# Shaping a Helical Minibinder Against an Acyl-CoA Thioesterase

The target is an acyl-CoA thioesterase from Micrococcaceae. Its binding site combines a patch of β-strand with neighbouring loops, including the proline-rich C-terminal tail.

Target sequence: MPDASTAAPAADTHRGPSMPAGGPHHKMLENDGCTRWLGAEVLLAEPGHAKLRMRIREEMTNGFDIVHGGMVFTLADTCFAMACNDPAGDDATITVASGVDINFLKSAKLGEEITAEAVRVAQTGRSGVYDVVVSRGEDTIAVFRGRSRTVPVPTQEVTPE

The binder is a 63-residue minibinder with two helices.

Starting sequence: DMLYYMVLYLYRQSKRLFRRQLSAMKAAGASEEALARLRRAYEKQEAEFKDVLRELKEEMEAQ

Modelled complex:
Amino acid sequence: MPDASTAAPAADTHRGPSMPAGGPHHKMLENDGCTRWLGAEVLLAEPGHAKLRMRIREEMTNGFDIVHGGMVFTLADTCFAMACNDPAGDDATITVASGVDINFLKSAKLGEEITAEAVRVAQTGRSGVYDVVVSRGEDTIAVFRGRSRTVPVPTQEVTPE
Amino acid sequence: DMLYYMVLYLYRQSKRLFRRQLSAMKAAGASEEALARLRRAYEKQEAEFKDVLRELKEEMEAQ
């Protein structure tokens, strides 16, 4: 029988884990080293609604196996960005944060799974407002509010006619 | 403040890209219709940049 290659992951030189397989696709994540490093699994990807899940790893914890707040923030912020941007992509615009706020309510520990869910709650012109709840099971770990602004990107669309 | 300067940077990059594309199309012998389509696409995008910059500046002044 042919032996399976043991060198399959050599093409990926990143120190973090690969993005989990099997979730919905989101165009913004295709080359996102941060999301790949988090090991975040996409559970839902729709305009205005996204869900991400990750497991707390040793690299994310302090000396007492408690997750750093920055790791919780990063998961929430990534989920916010996913909800702001069309999963299929958009060559003409990007939507970025114009301001964010987070409140940390409970801690999470090494080995625990946390889930972020982002929902658009308002949109006016180029500005949006999103809520993100970070949960561990039934417990709310953090709540995050993001203000977004949609801006043009440098591209020229020349339609054949 | 930071968002304003990011959008201003993107606007300058859009102008540079348009100028390069226009020059390349002229050198390739593109029709006047093709050049006009490129100019219209750029002008639409330029208007959007200017609108966003104006909105951001007004918000900064209201703070």

All structures here are computer models, and effects on binding are predicted from them rather than measured. Each candidate is made from the working design, the best design so far, and judged against it. Edits always refer to binder residues.

## The target's arginines and tail

The first candidate carries L17→T + E55→Q, and the predicted effect on binding is a reduction. In the starting design, L17 on helix 1 rests against target P154, while E55 on helix 2 forms salt bridges with target R126 and R149. The candidate has no reliable pose. Losing a negative charge beside the arginines is a plausible cause, but the edits cannot be separated.

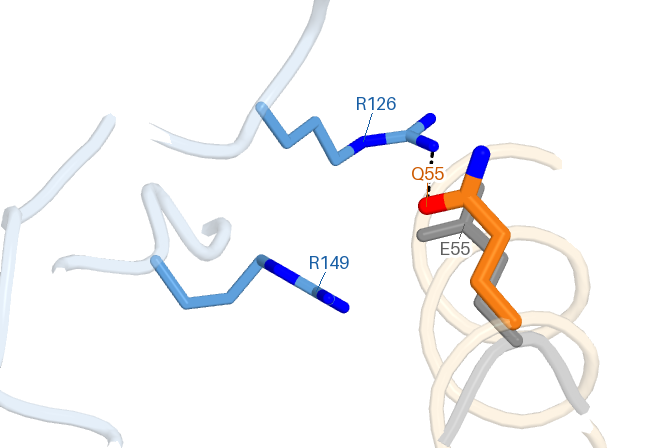
E55→Q beside target R126 and R149, with the old side chain in gray, the new one in orange and target residues in blue. The close-ups each come from a single predicted structure, whose polar contacts are dashed; the description keeps to bonds found in a majority of the models.

Per the model, L3→G + R37→K probably lowers affinity sharply. Binder L3 lies against target R149, whereas R37 only grazes target V158. With both changed, the binder cannot be placed confidently. Glycine removes a packing side chain and tends to loosen helices, making it the likelier culprit, though neither edit is tried alone.

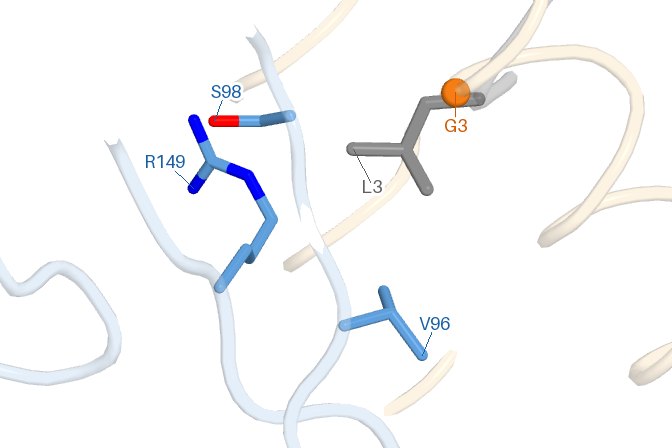
L3→G with target V96, S98 and R149.

Carrying L17→R, the modelled complex appears about as stable as the working design. Leucine's packing on target P154 gives way to light contact along P154, T155, Q156 and E157. Arginine's reach may offset the lost packing, but a tie is not carried forward.

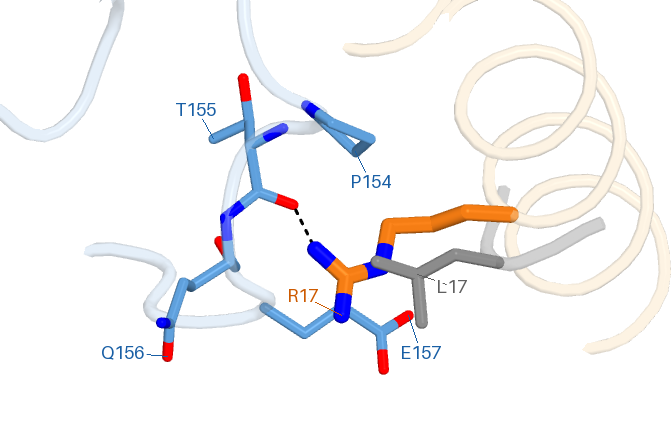
L17→R with target P154, T155, Q156 and E157.

According to the prediction, L38→S makes the binder no better or worse at holding the target. Leucine, on helix 2, leans on target Q156, while the smaller serine finds no lasting partner. That packing seems to contribute little.

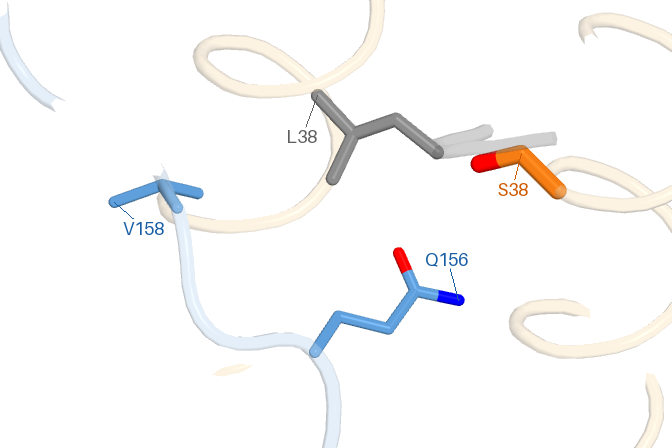
L38→S with target Q156 and V158.

If D51→A is tested, it should come out level with the working design. The salt bridge from helix 2 to target R126 shrinks to a glancing touch. It may be dispensable because binder E55 also pairs with that arginine.

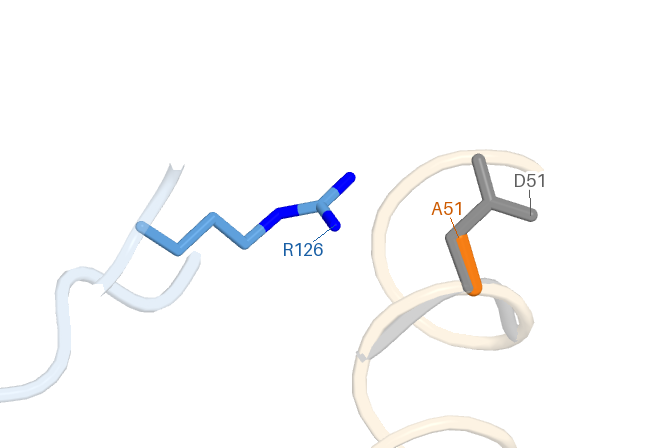
D51→A with target R126.

For E48→D, no effect on affinity is expected. Either acid at this helix 2 position only brushes target R126 and P152, so shortening the side chain has little to disturb.

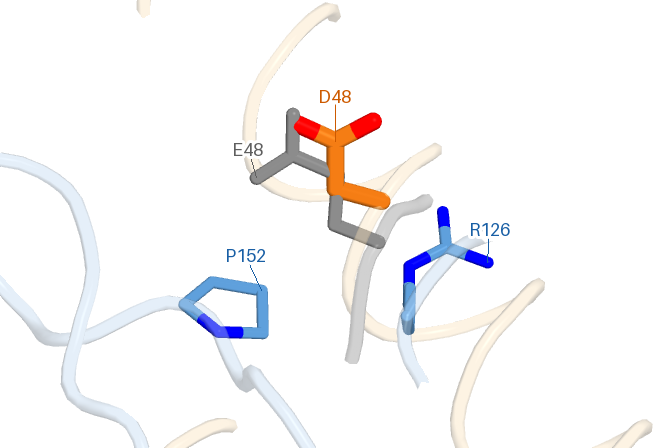
E48→D with target R126 and P152.

## Along the helical faces

The predicted effect of Q45→W on binding is a large reduction. Glutamine on helix 2 forms a hydrogen bond to the backbone of target V153, and the tryptophan candidate yields no dependable pose. A bulky, rigid ring probably cannot reproduce that bond and may crowd the target's tail.

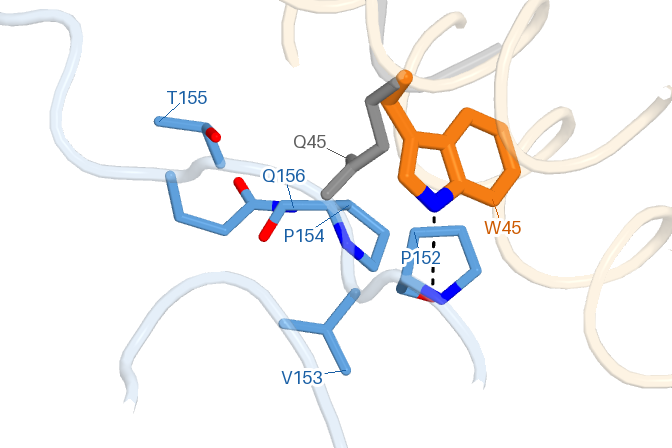
Q45→W with target residues P152 through Q156.

Per the model, E59→D probably does not alter affinity. The salt bridge to target R149 survives with the shorter acid, suggesting some freedom in side-chain length near the end of helix 2.

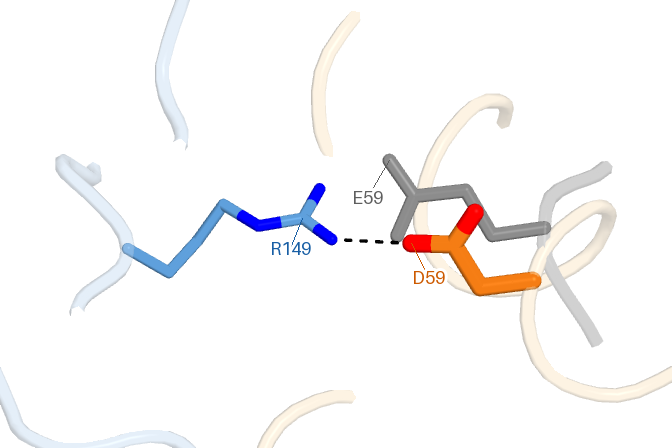
E59→D with target R149.

Carrying F18→S + E55→W, the modelled complex appears far less stable than the working design. F18 on helix 1 hardly meets target Q156, while E55 bridges target R126 and R149. No trustworthy pose emerges after the edits. Tryptophan cannot supply the acid's charge, and losing phenylalanine could also unsettle the binder's own fold.

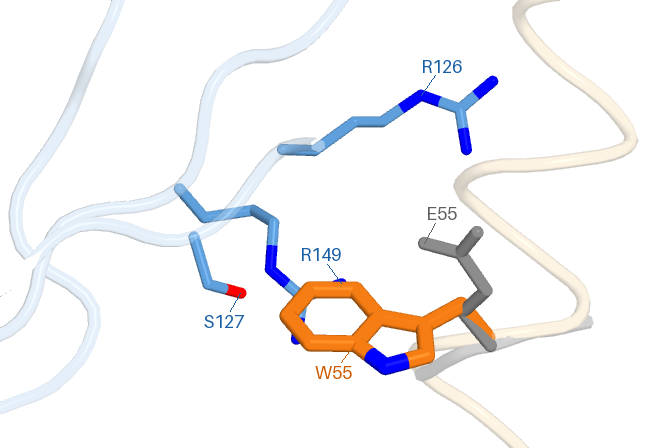
E55→W, laid onto the earlier design's pose, with target R126, S127 and R149.

According to the prediction, L17→W + E55→D makes the binder worse at holding the target. The edits alter the partners of target P154 and of R126 and R149, and the resulting pose is uncertain. Aspartate keeps the charge but may lack the reach, or tryptophan may fit poorly by the tail. Every candidate that changes E55 has lost ground, although always with a second edit present.

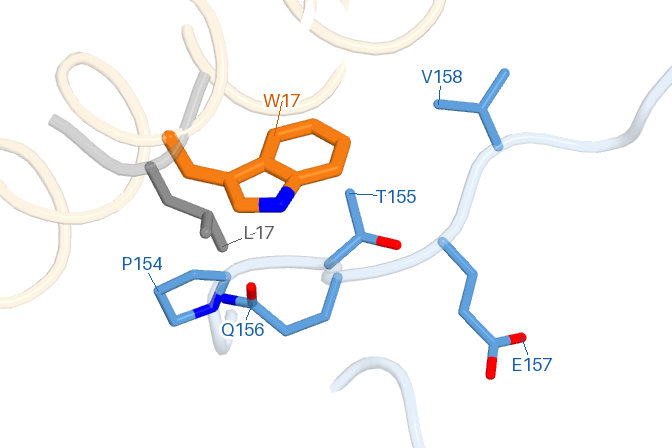
L17→W with target residues P154 through V158.

If E48→D + E59→D is tested, it should come out level with the working design. Binder position 48 goes from skimming target R126 and P152 to packing against P152, and D59 keeps the bridge to target R149. These conservative edits seem as harmless together as apart.

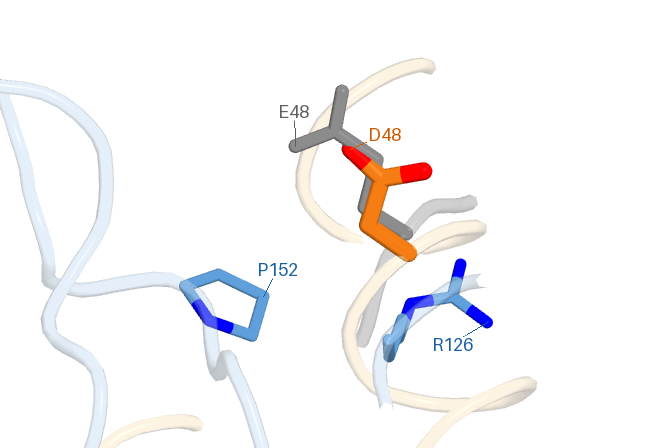
E48→D with target R126 and P152.

No change in affinity is expected from S23→A. Neither residue at this helix 1 position makes steady contact with the target, which fits the neutral result. The working design is still the starting sequence.

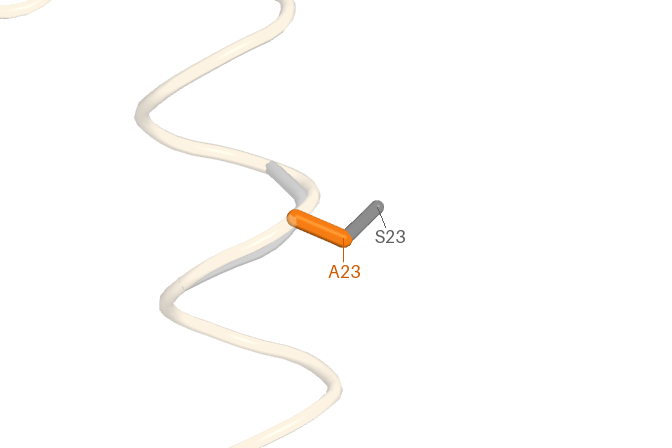
S23→A, with the old binder laid onto the new pose and no target residue near enough to draw.

## Around the proline-rich tail

The predicted effect of L17→R + Q45→N on binding is an improvement. N45 keeps glutamine's hydrogen bond to the backbone of target V153 and adds packing against T155. R17 trades leucine's packing on target P154 for light contact with P154, T155 and Q156. Elsewhere, binder Q21 gains a hydrogen bond to the backbone of target V158.

The shorter amide may let the tail settle closer. L17→R alone was neutral, but whether N45 needs the arginine is unknown. Both edits enter the working design.

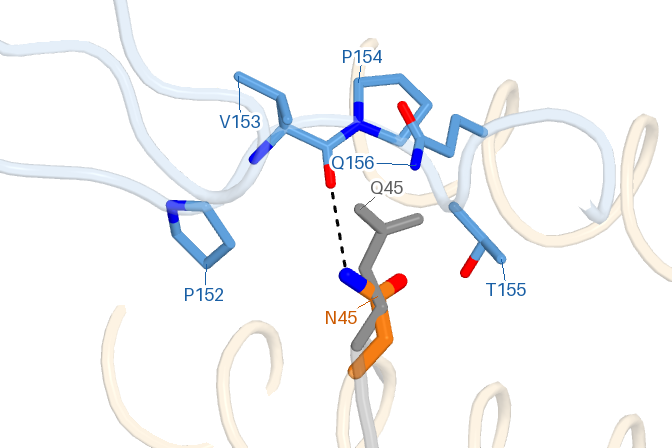
Q45→N with target residues P152 through Q156.

Per the model, F49→L probably lowers affinity greatly. Phenylalanine on helix 2 sits against target P152 and V153, and with leucine the binder has no convincing placement. Hydrophobic character alone seems insufficient: a broad aromatic ring offers proline a surface that branched leucine does not.

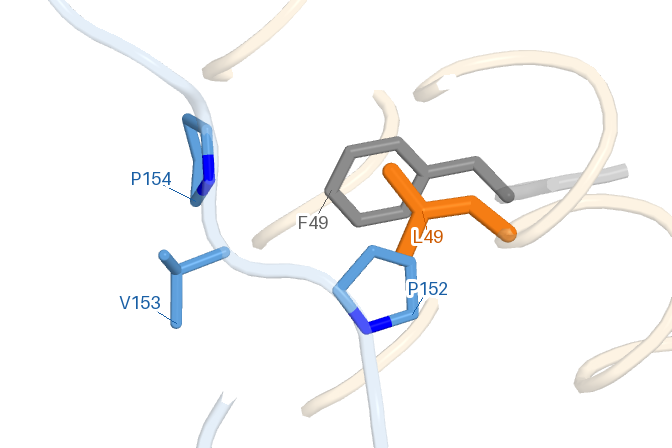
F49→L with target P152, V153 and P154.

Carrying Q13→H, the modelled complex appears less stable than the working design. Glutamine on helix 1 only grazes target P154 at this stage, whereas histidine packs against it. The contacts do not explain the loss, and Q13 stays.

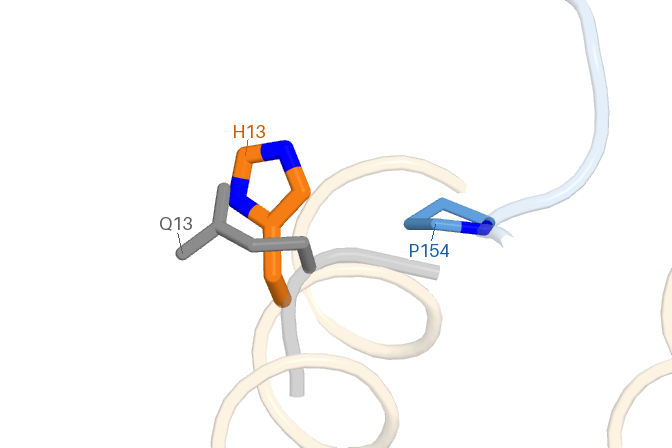
Q13→H with target P154.

According to the prediction, Q21→G makes the binder better at holding the target. Glutamine on helix 1 lies against target E157 and bonds to the backbone of V158, while glycine merely brushes V158. In exchange, binder R17 gains a salt bridge with target E157, binder A24 meets target P160, and binder M25 meets target V158. Removing the side chain apparently makes room for the tail to lie along the helix. The edit is kept.

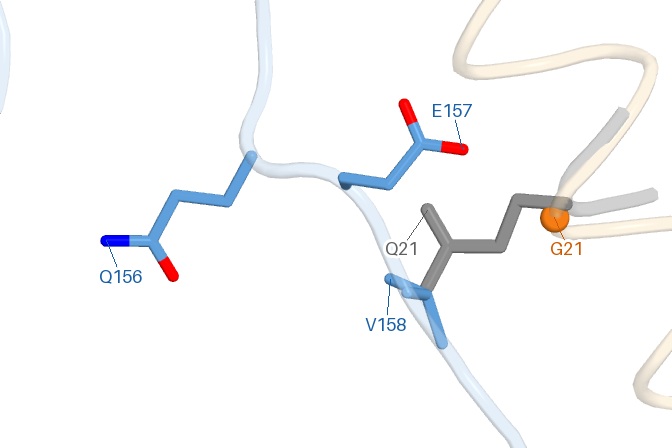
Q21→G with target Q156, E157 and V158.

If Q13→E is tested, it should come out ahead of the working design. Q13 now packs against target P154, and glutamate does the same while bringing a like charge near target E157. That would ordinarily be unfavorable, so the target contacts do not account for the gain. One possibility is that E13 steadies binder R17, a helical turn away. This edit is also kept.

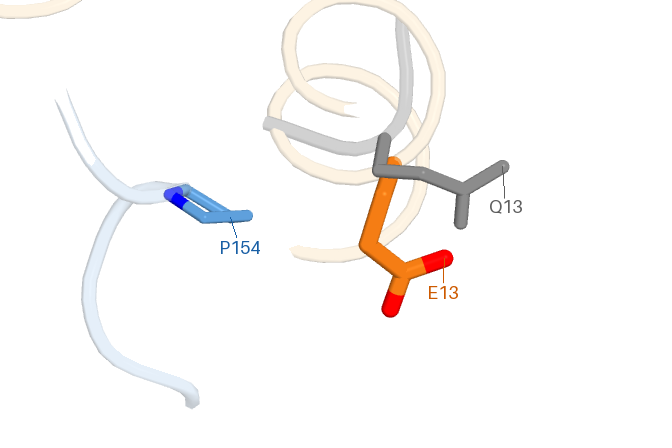
Q13→E with target P154.

## The whole interface

The best design carries Q13→E + L17→R + Q21→G + Q45→N. It is predicted to bind far better than the starting design, and its interface is modelled with confidence.

Final sequence: DMLYYMVLYLYRESKRRFRRGLSAMKAAGASEEALARLRRAYEKNEAEFKDVLRELKEEMEAQ

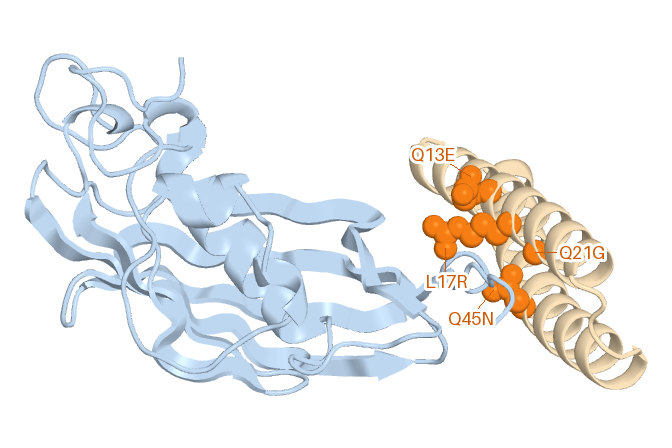
The final complex, with the target in pale blue, the binder in pale orange and side chains that differ from the start as orange spheres.

The predictions favor a binder that cradles the target's tail from P152 to P160. On helix 2, this means an aromatic F49 against target P152, V153 and P154, and a compact amide at 45 bonded to the backbone of V153. On helix 1, they favor glutamate at 13, arginine at 17 alongside N45, and glycine at 21. In that setting binder R17 and R20 pair with target E157, while the nonpolar A24, M25 and A28 receive target V158 and P160.

At the other end of the site, the favored design keeps hydrophobic L3, M6 and V7 against the target's strands, with acids at 48, 55 and 59 facing target R126 or R149. Binder L3 and E55 look worth preserving, although the evidence comes from paired edits. Positions 23, 38, 48, 51 and 59 tolerate the edits tried in the starting design.

The predictions argue against tryptophan at 45, leucine at 49 and histidine at 13. They also caution against keeping a side chain merely because it makes a hydrogen bond: at position 21, leaving room for the target's tail appears to be worth more.